Designing a minibinder against a Sel1 repeat protein

The starting design is a 64-residue helical minibinder that lays its first and third helices against a Sel1 repeat family protein from Sphingomonadales. All structures and outcomes described here come from computation, and none has been measured.

Target sequence: MKHRRRAALAAALWLAPLPAAAKPACAPAQVERVTALIRDAAGDMHLILATIRGRMTTEQVRCWAATGDRRMMTELARRLEAGDGIARDPERAEDLYKIAATPKPGTLWIYVPGVGGQPGRVMPHTIGPGEPGLPEAAYRRALMHIEGRATRPSYRKGLKLLKQAADGGYPPARARYAAIMNGPST

Starting binder sequence: DELKEFITETLVKLLEGEITADEAEKLVRDKINEYKENYPDDPEGEDAIYKLYLLLEVIEILKN

Folding the sequences together gives this model.
């Protein structure tokens, strides 16, 4: 029987949220002067999103990522990958992308042990509404493998992750995957 | 165009306090449904919906 190493376990422990009573307060985004930038962007959603994310310090992004916000996990991973306001750490970046891309179930199946000689059973336990994984995170992780920025790059793994992002409805991933499948072999 | 004006007006209203983040989210989700109903299986409609999902992400960031 072969057992696979799980790199994601370390990242999950690193970002596990504290109990609600101990949850750190995160600083709000600074919105002053942003209205003029939004008007200048003239409805360009990529520019608007980049502008808004750029107004958040790395400490704010880290704080919100620690609450489990998948969009902030993806932005923190981007900064770790690039060394942008934080020491470059592509291994941690990939772990965060992996977590952000992974669906969270709304129901866990837990084992309840038997009592008094009765056999145990598996029962559903609802922990909330389910959450889909973030396809952008899968896309960015895919690019790390395809473009050789991962610690141990794998083109096959990159293609699999890219297809996952494309299937999740992320248009840049759809375009990139289609170009690879219809373009020259490498 | 009409989508770009909607995006700009919604964000500016939110930033100036004219609407709440919950009100902005509802406006955007209603617009998404409008595109789904009026332009099913239309590539331009899918692109508009994608941009509106990005707008929901921006609204969520501004809420916090």
């Amino acid at each position: 029987m072969k057992h696979r190493r799980r790199a994601a376990l370390a990242a999950a422990l690193w970002l596990a949220p504290l109990p609600a009573a101990a949850k750190p307060a995160c600083a709000p985004a600074q919105v002053e002067r942003v209205t003029a930038l939004i008007r200048d962007a003239a409805g360009d959603m990529h520019l608007i999103l980049a502008t808004i994310r750029g107004r958040m310090t790395t400490e704010q992004v880290r704080c919100w990522a620690a609450t489990g916000d998948r969009r902030m996990m993806t932005e923190l991973a981007r900064r770790l990958e690039a060394g942008d306001g934080i020491a470059r750490d592509p291994e941690r970046a990939e772990d965060l992308y992996k977590i952000a891309a992974t669906p969270k179930p709304g129901t866990l199946w837990i084992y309840v042990p038997g009592v008094g000689g009765q056999p145990g059973r598996v029962m559903p336990h609802t922990i909330g509404p389910g959450e889909p994984g973030l396809p952008e995170a899968a896309y960015r992780r895919a690019l790390m493998h395809i473009e050789g920025r991962a610690t141990r790059p794998s083109y096959r793994k990159g293609l699999k992750l890219l297809k996952q992002a494309a299937d999740g409805g992320y248009p840049p991933a759809r375009a990139r995957y289609a170009a690879i499948m219809n373009g020259p072999s490498t | 165009d009409e989508l770009k004006e909607f995006i700009t007006e919604t964000l500016v209203k939110l930033l100036e306090g004219e609407i709440t983040a919950d009100e902005a989210e509802k406006l955007v989700r209603d617009k998404i449904n409008e595109y789904k109903e009026n332009y099913p299986d239309d590539p331009e409609g899918e692109d508009a919906i994608y941009k509106l999902y990005l707008l929901l992400e921006v609204i969520e960031i501004l809420k916090n």

On the binder's first helix, Ile7, Leu11, Val12 and Leu15 cover a largely nonpolar stretch of the target running from Val31 to Ile48. Binder Thr8 hydrogen bonds to the backbone of target Gly43, and binder Glu16 forms a salt bridge with target Arg39. On the third helix, Lys51, Leu54 and Leu55 gather around target Met45, while binder Val58, Ile61 and Leu62 continue across target Leu49, Ile52 and their neighbours. Binder Tyr50 rests near target Tyr170, and the binder's Glu46 and Glu57 pair with target Arg174 and Arg53, respectively.

Each trial changes the binder and is compared with the running best, which at first is the starting design.

Trial 1. Ile7His has a strongly negative predicted effect. Ile7, on the first helix, lies against target Gly43 and Met45, and with histidine there the binder can no longer be placed reliably. A glycine and a methionine offer a polar ring few partners, so this site probably needs a nonpolar side chain. The change is dropped.

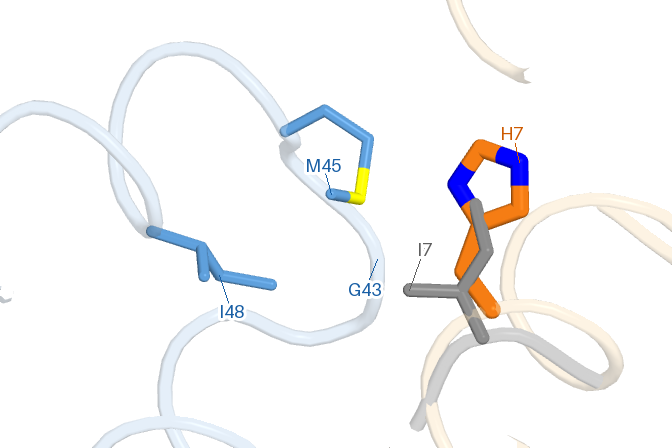
Ile7His beside target Gly43, Met45 and Ile48, with the old side chain in gray, the new one in orange and target residues in blue. Only one of the repeated predictions is pictured each time, with dashes for its possible hydrogen bonds; some don't hold up in repeat predictions, and the text doesn't count them.

Trial 2. For Glu57Gln, the predicted effect is neutral. Glu57, on the third helix, touches target Leu49 and Arg71 and pairs with target Arg53, but also sits near the like charge of target Glu136. Glutamine keeps only the Arg71 contact. The binder shifts, losing its Glu46 salt bridge and the contacts of Tyr50 with target His46 and Tyr170. Relief from repulsion may offset these losses. The starting design remains the running best.

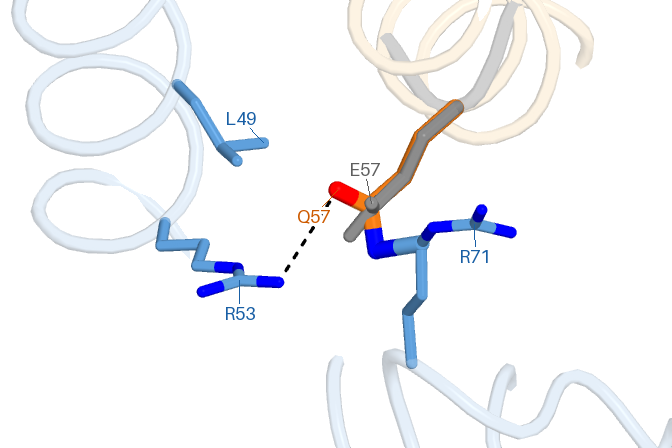
Glu57Gln with target Leu49, Arg53 and Arg71, the old binder superimposed on the new pose.

Trial 3. Lys51Gly and Leu62Arg together give a strongly negative predicted effect. Beforehand, Lys51 leans on target Met45 and Leu62 on target Val31 and Ile52; afterwards, no dependable binding arrangement emerges. Glycine removes a side chain and tends to destabilize a helix, while arginine brings a charge to a hydrophobic patch. Either could be responsible, and neither is kept.

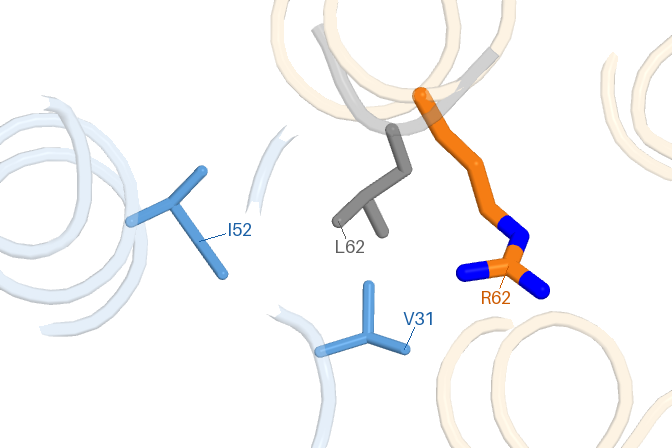
Leu62Arg near target Val31 and Ile52, with the variant overlaid on the earlier design's pose.

Trial 4. When Glu16Phe is combined with Glu57Gln, the predicted effect is strongly negative. The model cannot settle on a placement for the binder, and neither new residue can form the salt bridges that the glutamates made with target Arg39 and Arg53. Since Glu57Gln was neutral alone, suspicion falls on Phe16 or on the combination. A large aromatic ring may suit this polar end of the first helix poorly. Both changes are discarded.

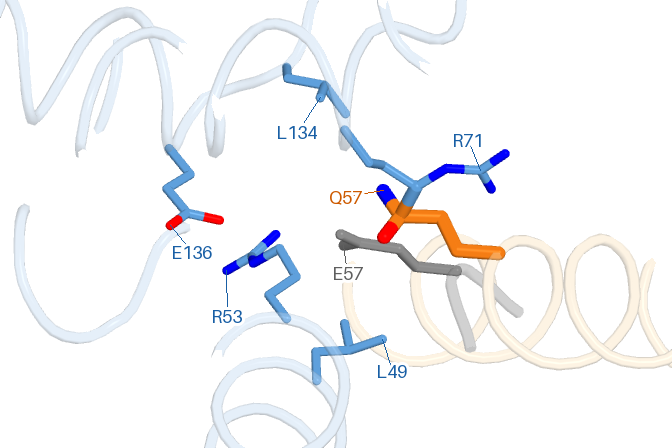
Glu57Gln among target Leu49, Arg53, Arg71, Leu134 and Glu136.

Trial 5. The pair Glu57Ile and Leu62Met has a strongly negative predicted effect. Again the binder's placement is uncertain, so the new contacts cannot be read. Isoleucine puts a branched hydrocarbon where glutamate faced target Arg53, Arg71 and Glu136, which is a plausible mismatch. Methionine looks a milder replacement beside target Val31 and Ile52, but this trial cannot separate the two. The running best is unchanged.

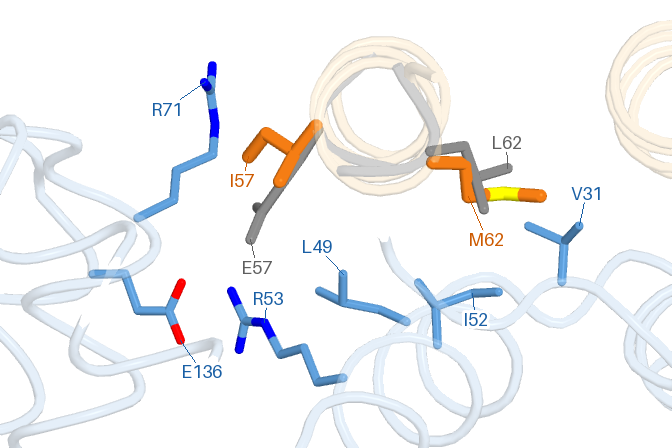
Glu57Ile and Leu62Met, overlaid on the earlier design's pose, with target Val31, Leu49, Ile52, Arg53, Arg71 and Glu136.

Trial 6. With Glu57His, the predicted effect is positive. Histidine gives up the Arg53 salt bridge and the Leu49 contact on the target, and no longer sets a negative charge near target Glu136. It hydrogen bonds to target Asp69 and nestles against target Arg71 and Met72. Binder Leu54 also reaches target Arg71 and binder Glu60 meets target Trp64, although a few contacts lapse, including the Glu46 salt bridge. Glutamine removed the charge without benefit, so the gain probably owes something to a ring that can both pack and hydrogen bond. This design becomes the running best.

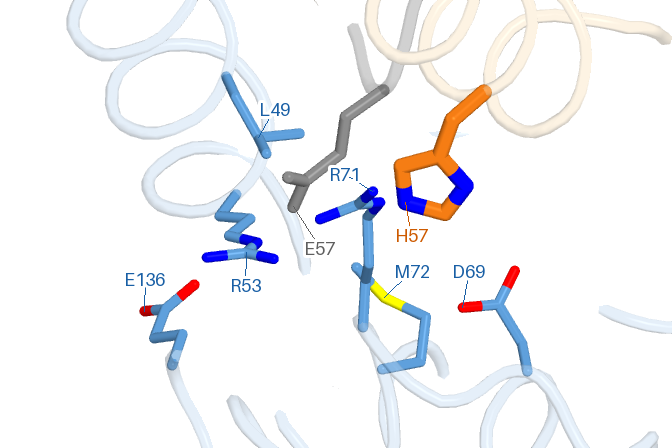
Glu57His with target Leu49, Arg53, Asp69, Arg71, Met72 and Glu136.

Trial 7. Val12Ile with Asp47Glu is predicted to be neutral. Isoleucine preserves valine's contacts with target Thr35 and Arg39 and extends to target Ile38. Position 47, early in the third helix, has no lasting contact with the target as either acid. There seems to be room for another carbon at position 12, with no evident reward for adding it. The pair is not carried forward.

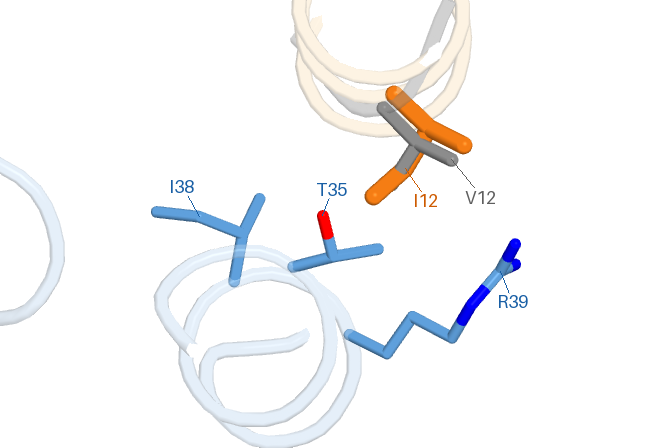
Val12Ile against target Thr35, Ile38 and Arg39.

Trial 8. Glu16Ala and Asn64Asp also have a neutral predicted effect. Alanine loses glutamate's contact with target Thr35 and its salt bridge with target Arg39. The binder's last residue only grazes target Pro28 before and after, and binder Ile61 gains a backbone hydrogen bond to target Ala29. The salt bridge thus appears dispensable, which suggests that its loss alone does not explain trial 4. Neither change is kept.

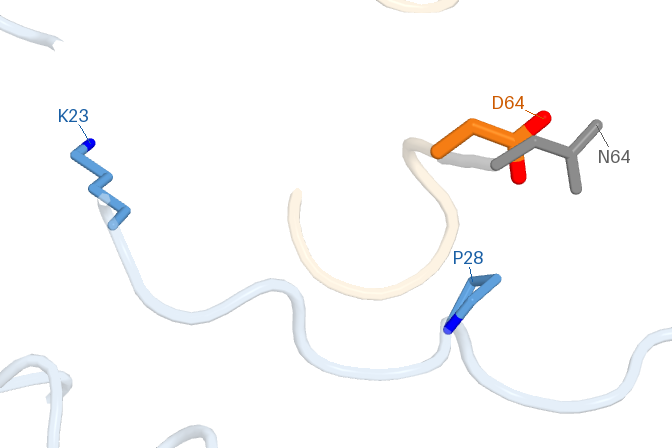
Asn64Asp near target Lys23 and Pro28.

Trial 9. Leu11Ile makes no appreciable predicted difference. Both isomers sit against target Ile38 and Ile48, so this hydrophobic site seems to accept either shape. Elsewhere, binder Thr8 meets target Arg39 and the backbone bond from Ile61 to target Ala29 appears, while the Glu16 salt bridge opens. The running best keeps Leu11.

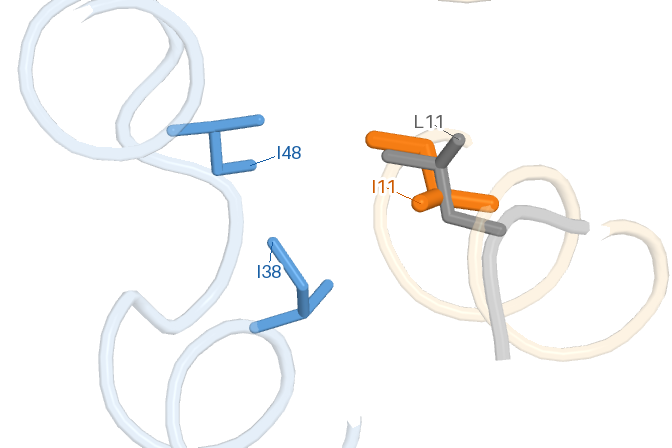
Leu11Ile beside target Ile38 and Ile48.

Trial 10. The predicted effect of Ile7Leu with Tyr50Leu is strongly negative. Leu7 still touches target Gly43 and Met45. Tyr50 only brushed target His46 and Arg71 in the running best, and Leu50 has no consistent partner. Binder Lys51 also loses its hold on target Met45. These modest differences do not readily explain so large a drop, and it cannot be assigned to one change. Both are dropped.

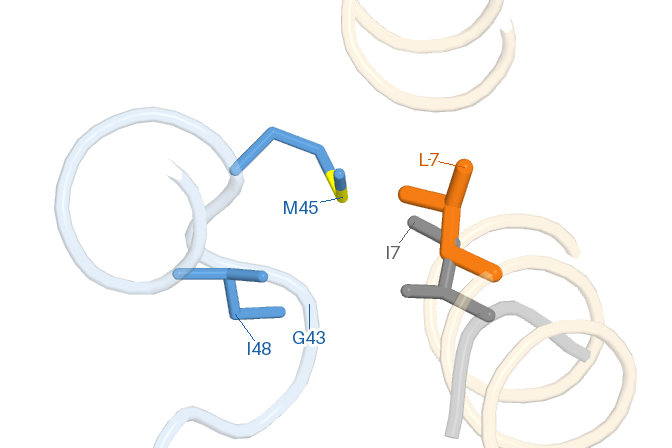
Ile7Leu with target Gly43, Met45 and Ile48.

Trial 11. Leu54Tyr has a negative predicted effect. Leucine, midway along the third helix, touches target Met45 and Arg71. Tyrosine keeps both and adds target Leu49, so wider contact does not guarantee a better design. The bulky ring may crowd this part of the interface or leave its hydroxyl without a good partner. The running best retains Leu54.

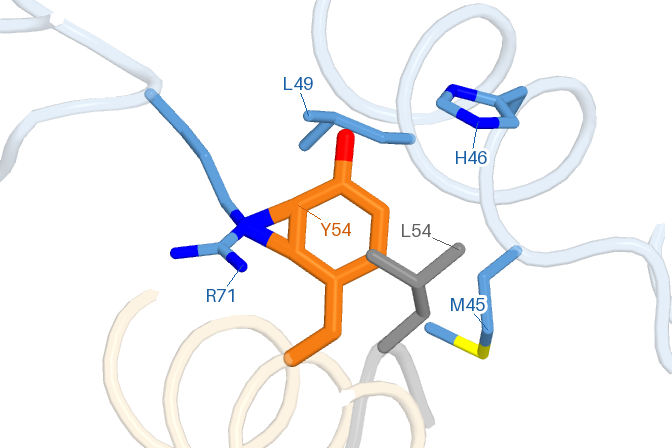
Leu54Tyr among target Met45, His46, Leu49 and Arg71.

Trial 12. Combining Leu15Ala with Leu54Tyr gives a negative predicted effect. Leu15 packed against target Val31 and Val34, whereas alanine only skims target Val34, Thr35 and Ile38. Tyr54 now lies against target Met45, His46 and Arg71. Binder Val12, Tyr50 and Val58 pick up contacts with target Ile38, Pro135 and Met45, respectively. Because Tyr54 was already unfavorable alone, the cost of shortening Leu15 is unclear. The pair is set aside.

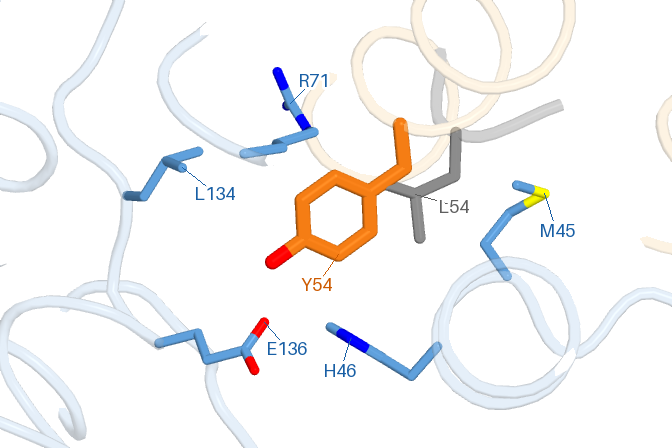
Leu54Tyr with target Met45, His46, Arg71, Leu134 and Glu136.

Trial 13. For Leu55Phe together with Leu62Trp, the predicted effect is strongly negative. The two leucines rested on target Met45 and Val31, respectively, and with aromatic rings in their places the binder finds no convincing fit. Either larger side chain might keep the third helix from seating properly. Neither is carried forward.

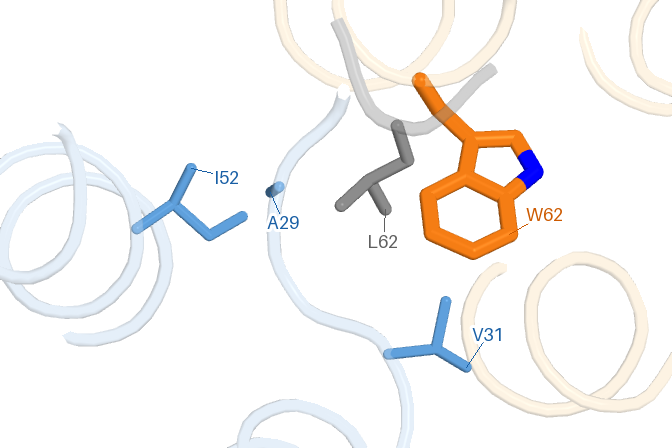
Leu62Trp near target Ala29, Val31 and Ile52.

Trial 14. Leu55Phe paired with Lys63Gln comes out neutral in the prediction. Phenylalanine takes over leucine's contact with target Met45, and Gln63 lightly touches target Pro28 and Trp64, where lysine had no regular partner. Binder Tyr50 gains target His46 and the Ile61 backbone bond forms, but binder Glu60 approaches the like charge of target Asp69. Phe55 can evidently be accommodated, making Trp62 the likelier problem in trial 13. The running best stands.

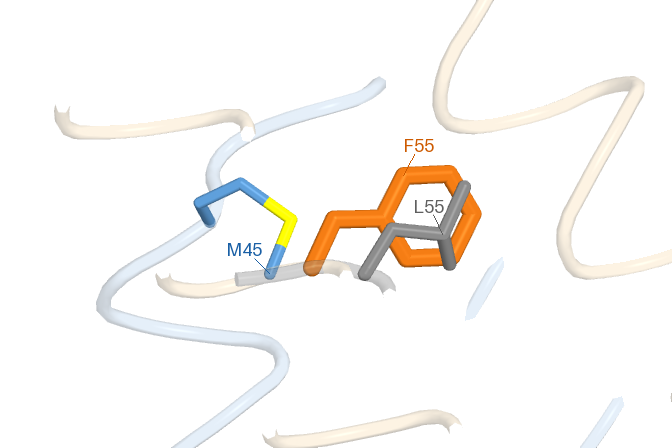
Leu55Phe against target Met45.

Trial 15. Asp47Glu with Leu62Met has a positive predicted effect. Position 47 still makes no sustained contact, but Met62 reaches both target Val31 and Ile52, where leucine in the running best touched only Val31. Binder Leu15 gains target Thr35 and Ile38, and binder Glu46 recovers its salt bridge with target Arg174. A flexible, unbranched methionine may fit this patch well, and glutamate generally favors a helix more than aspartate does, though neither change is tested alone. The result also casts suspicion on Ile57 in trial 5. Both changes join His57 in the new running best.

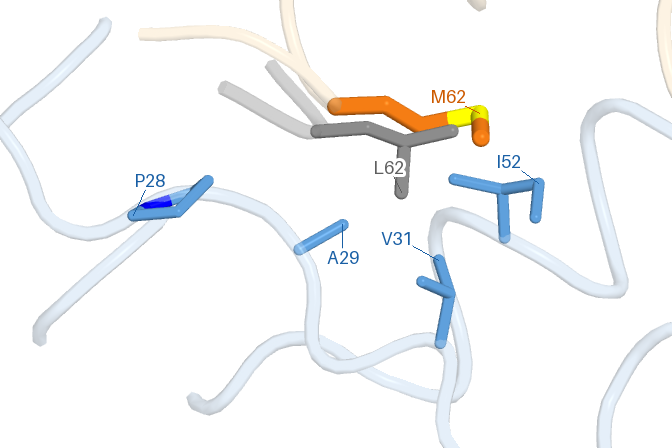
Leu62Met with target Pro28, Ala29, Val31 and Ile52.

Trial 16. With Tyr53Lys and Leu54Thr, the predicted effect is positive. Position 53 only brushes target Arg71 as either residue. Thr54 keeps leucine's contact with target Met45 and adds target Leu49. Near the start of the third helix, binder Glu47 now packs against target Arg174 and forms a salt bridge with it, and the backbone of binder Pro43 hydrogen bonds to the same arginine. Meanwhile Tyr50 loses target His46 and Pro171, and Met62 loses target Ile52. A smaller residue at 54 may let the helix settle differently, consistent with tyrosine's poor showing, but Lys53 could contribute too. Both changes are kept.

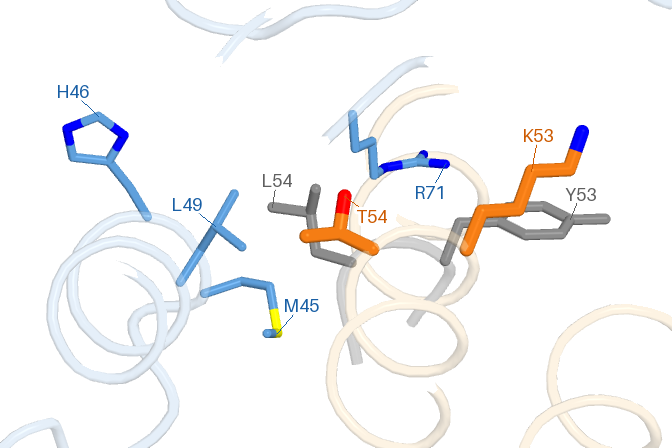
Leu54Thr and Tyr53Lys with target Met45, His46, Leu49 and Arg71.

The best design overall is the one from trial 16, carrying Asp47Glu, Tyr53Lys, Leu54Thr, Glu57His and Leu62Met. It is predicted to be far better than the starting design, and its interface is modelled with confidence.

Final binder sequence: DELKEFITETLVKLLEGEITADEAEKLVRDKINEYKENYPDDPEGEEAIYKLKTLLHVIEIMKN

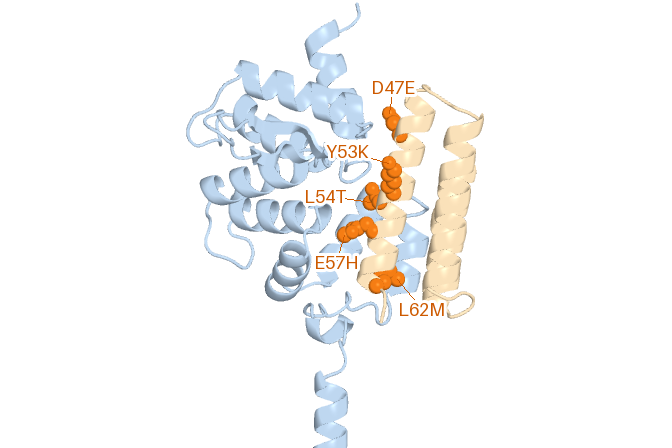
The whole final complex, with the target in pale blue, the binder in pale orange and side chains that differ from the start as orange spheres.

For this target, the predictions favor a binder that covers the hydrophobic surface around target Val31, Ile38, Met45, Ile48, Leu49 and Ile52. Binder Ile7, Leu11, Val12 and Leu15 do this from the first helix, and Lys51, Thr54, Leu55, Val58, Ile61 and Met62 from the third. Positions 11, 12 and 55 tolerate the similar nonpolar replacements tried, while the leading designs have a compact side chain at 54 and a flexible nonpolar one at 62.

Around that core, the predictions favor histidine at 57, which in the final model packs against target Arg71 and Met72, although the hydrogen bond to Asp69 is no longer evident. They are also consistent with glutamate at 47 facing target Arg174 and tyrosine at 50 beside target Pro135 and Tyr170. The salt bridge from binder Glu16 appears optional.

The clearest things to avoid are histidine at 7 and tyrosine at 54, each predicted to be unfavorable alone. Arginine or tryptophan at 62, glycine at 51, phenylalanine at 16, isoleucine at 57 and the joint change to leucine at 7 and 50 also call for caution, though that evidence comes only from paired changes.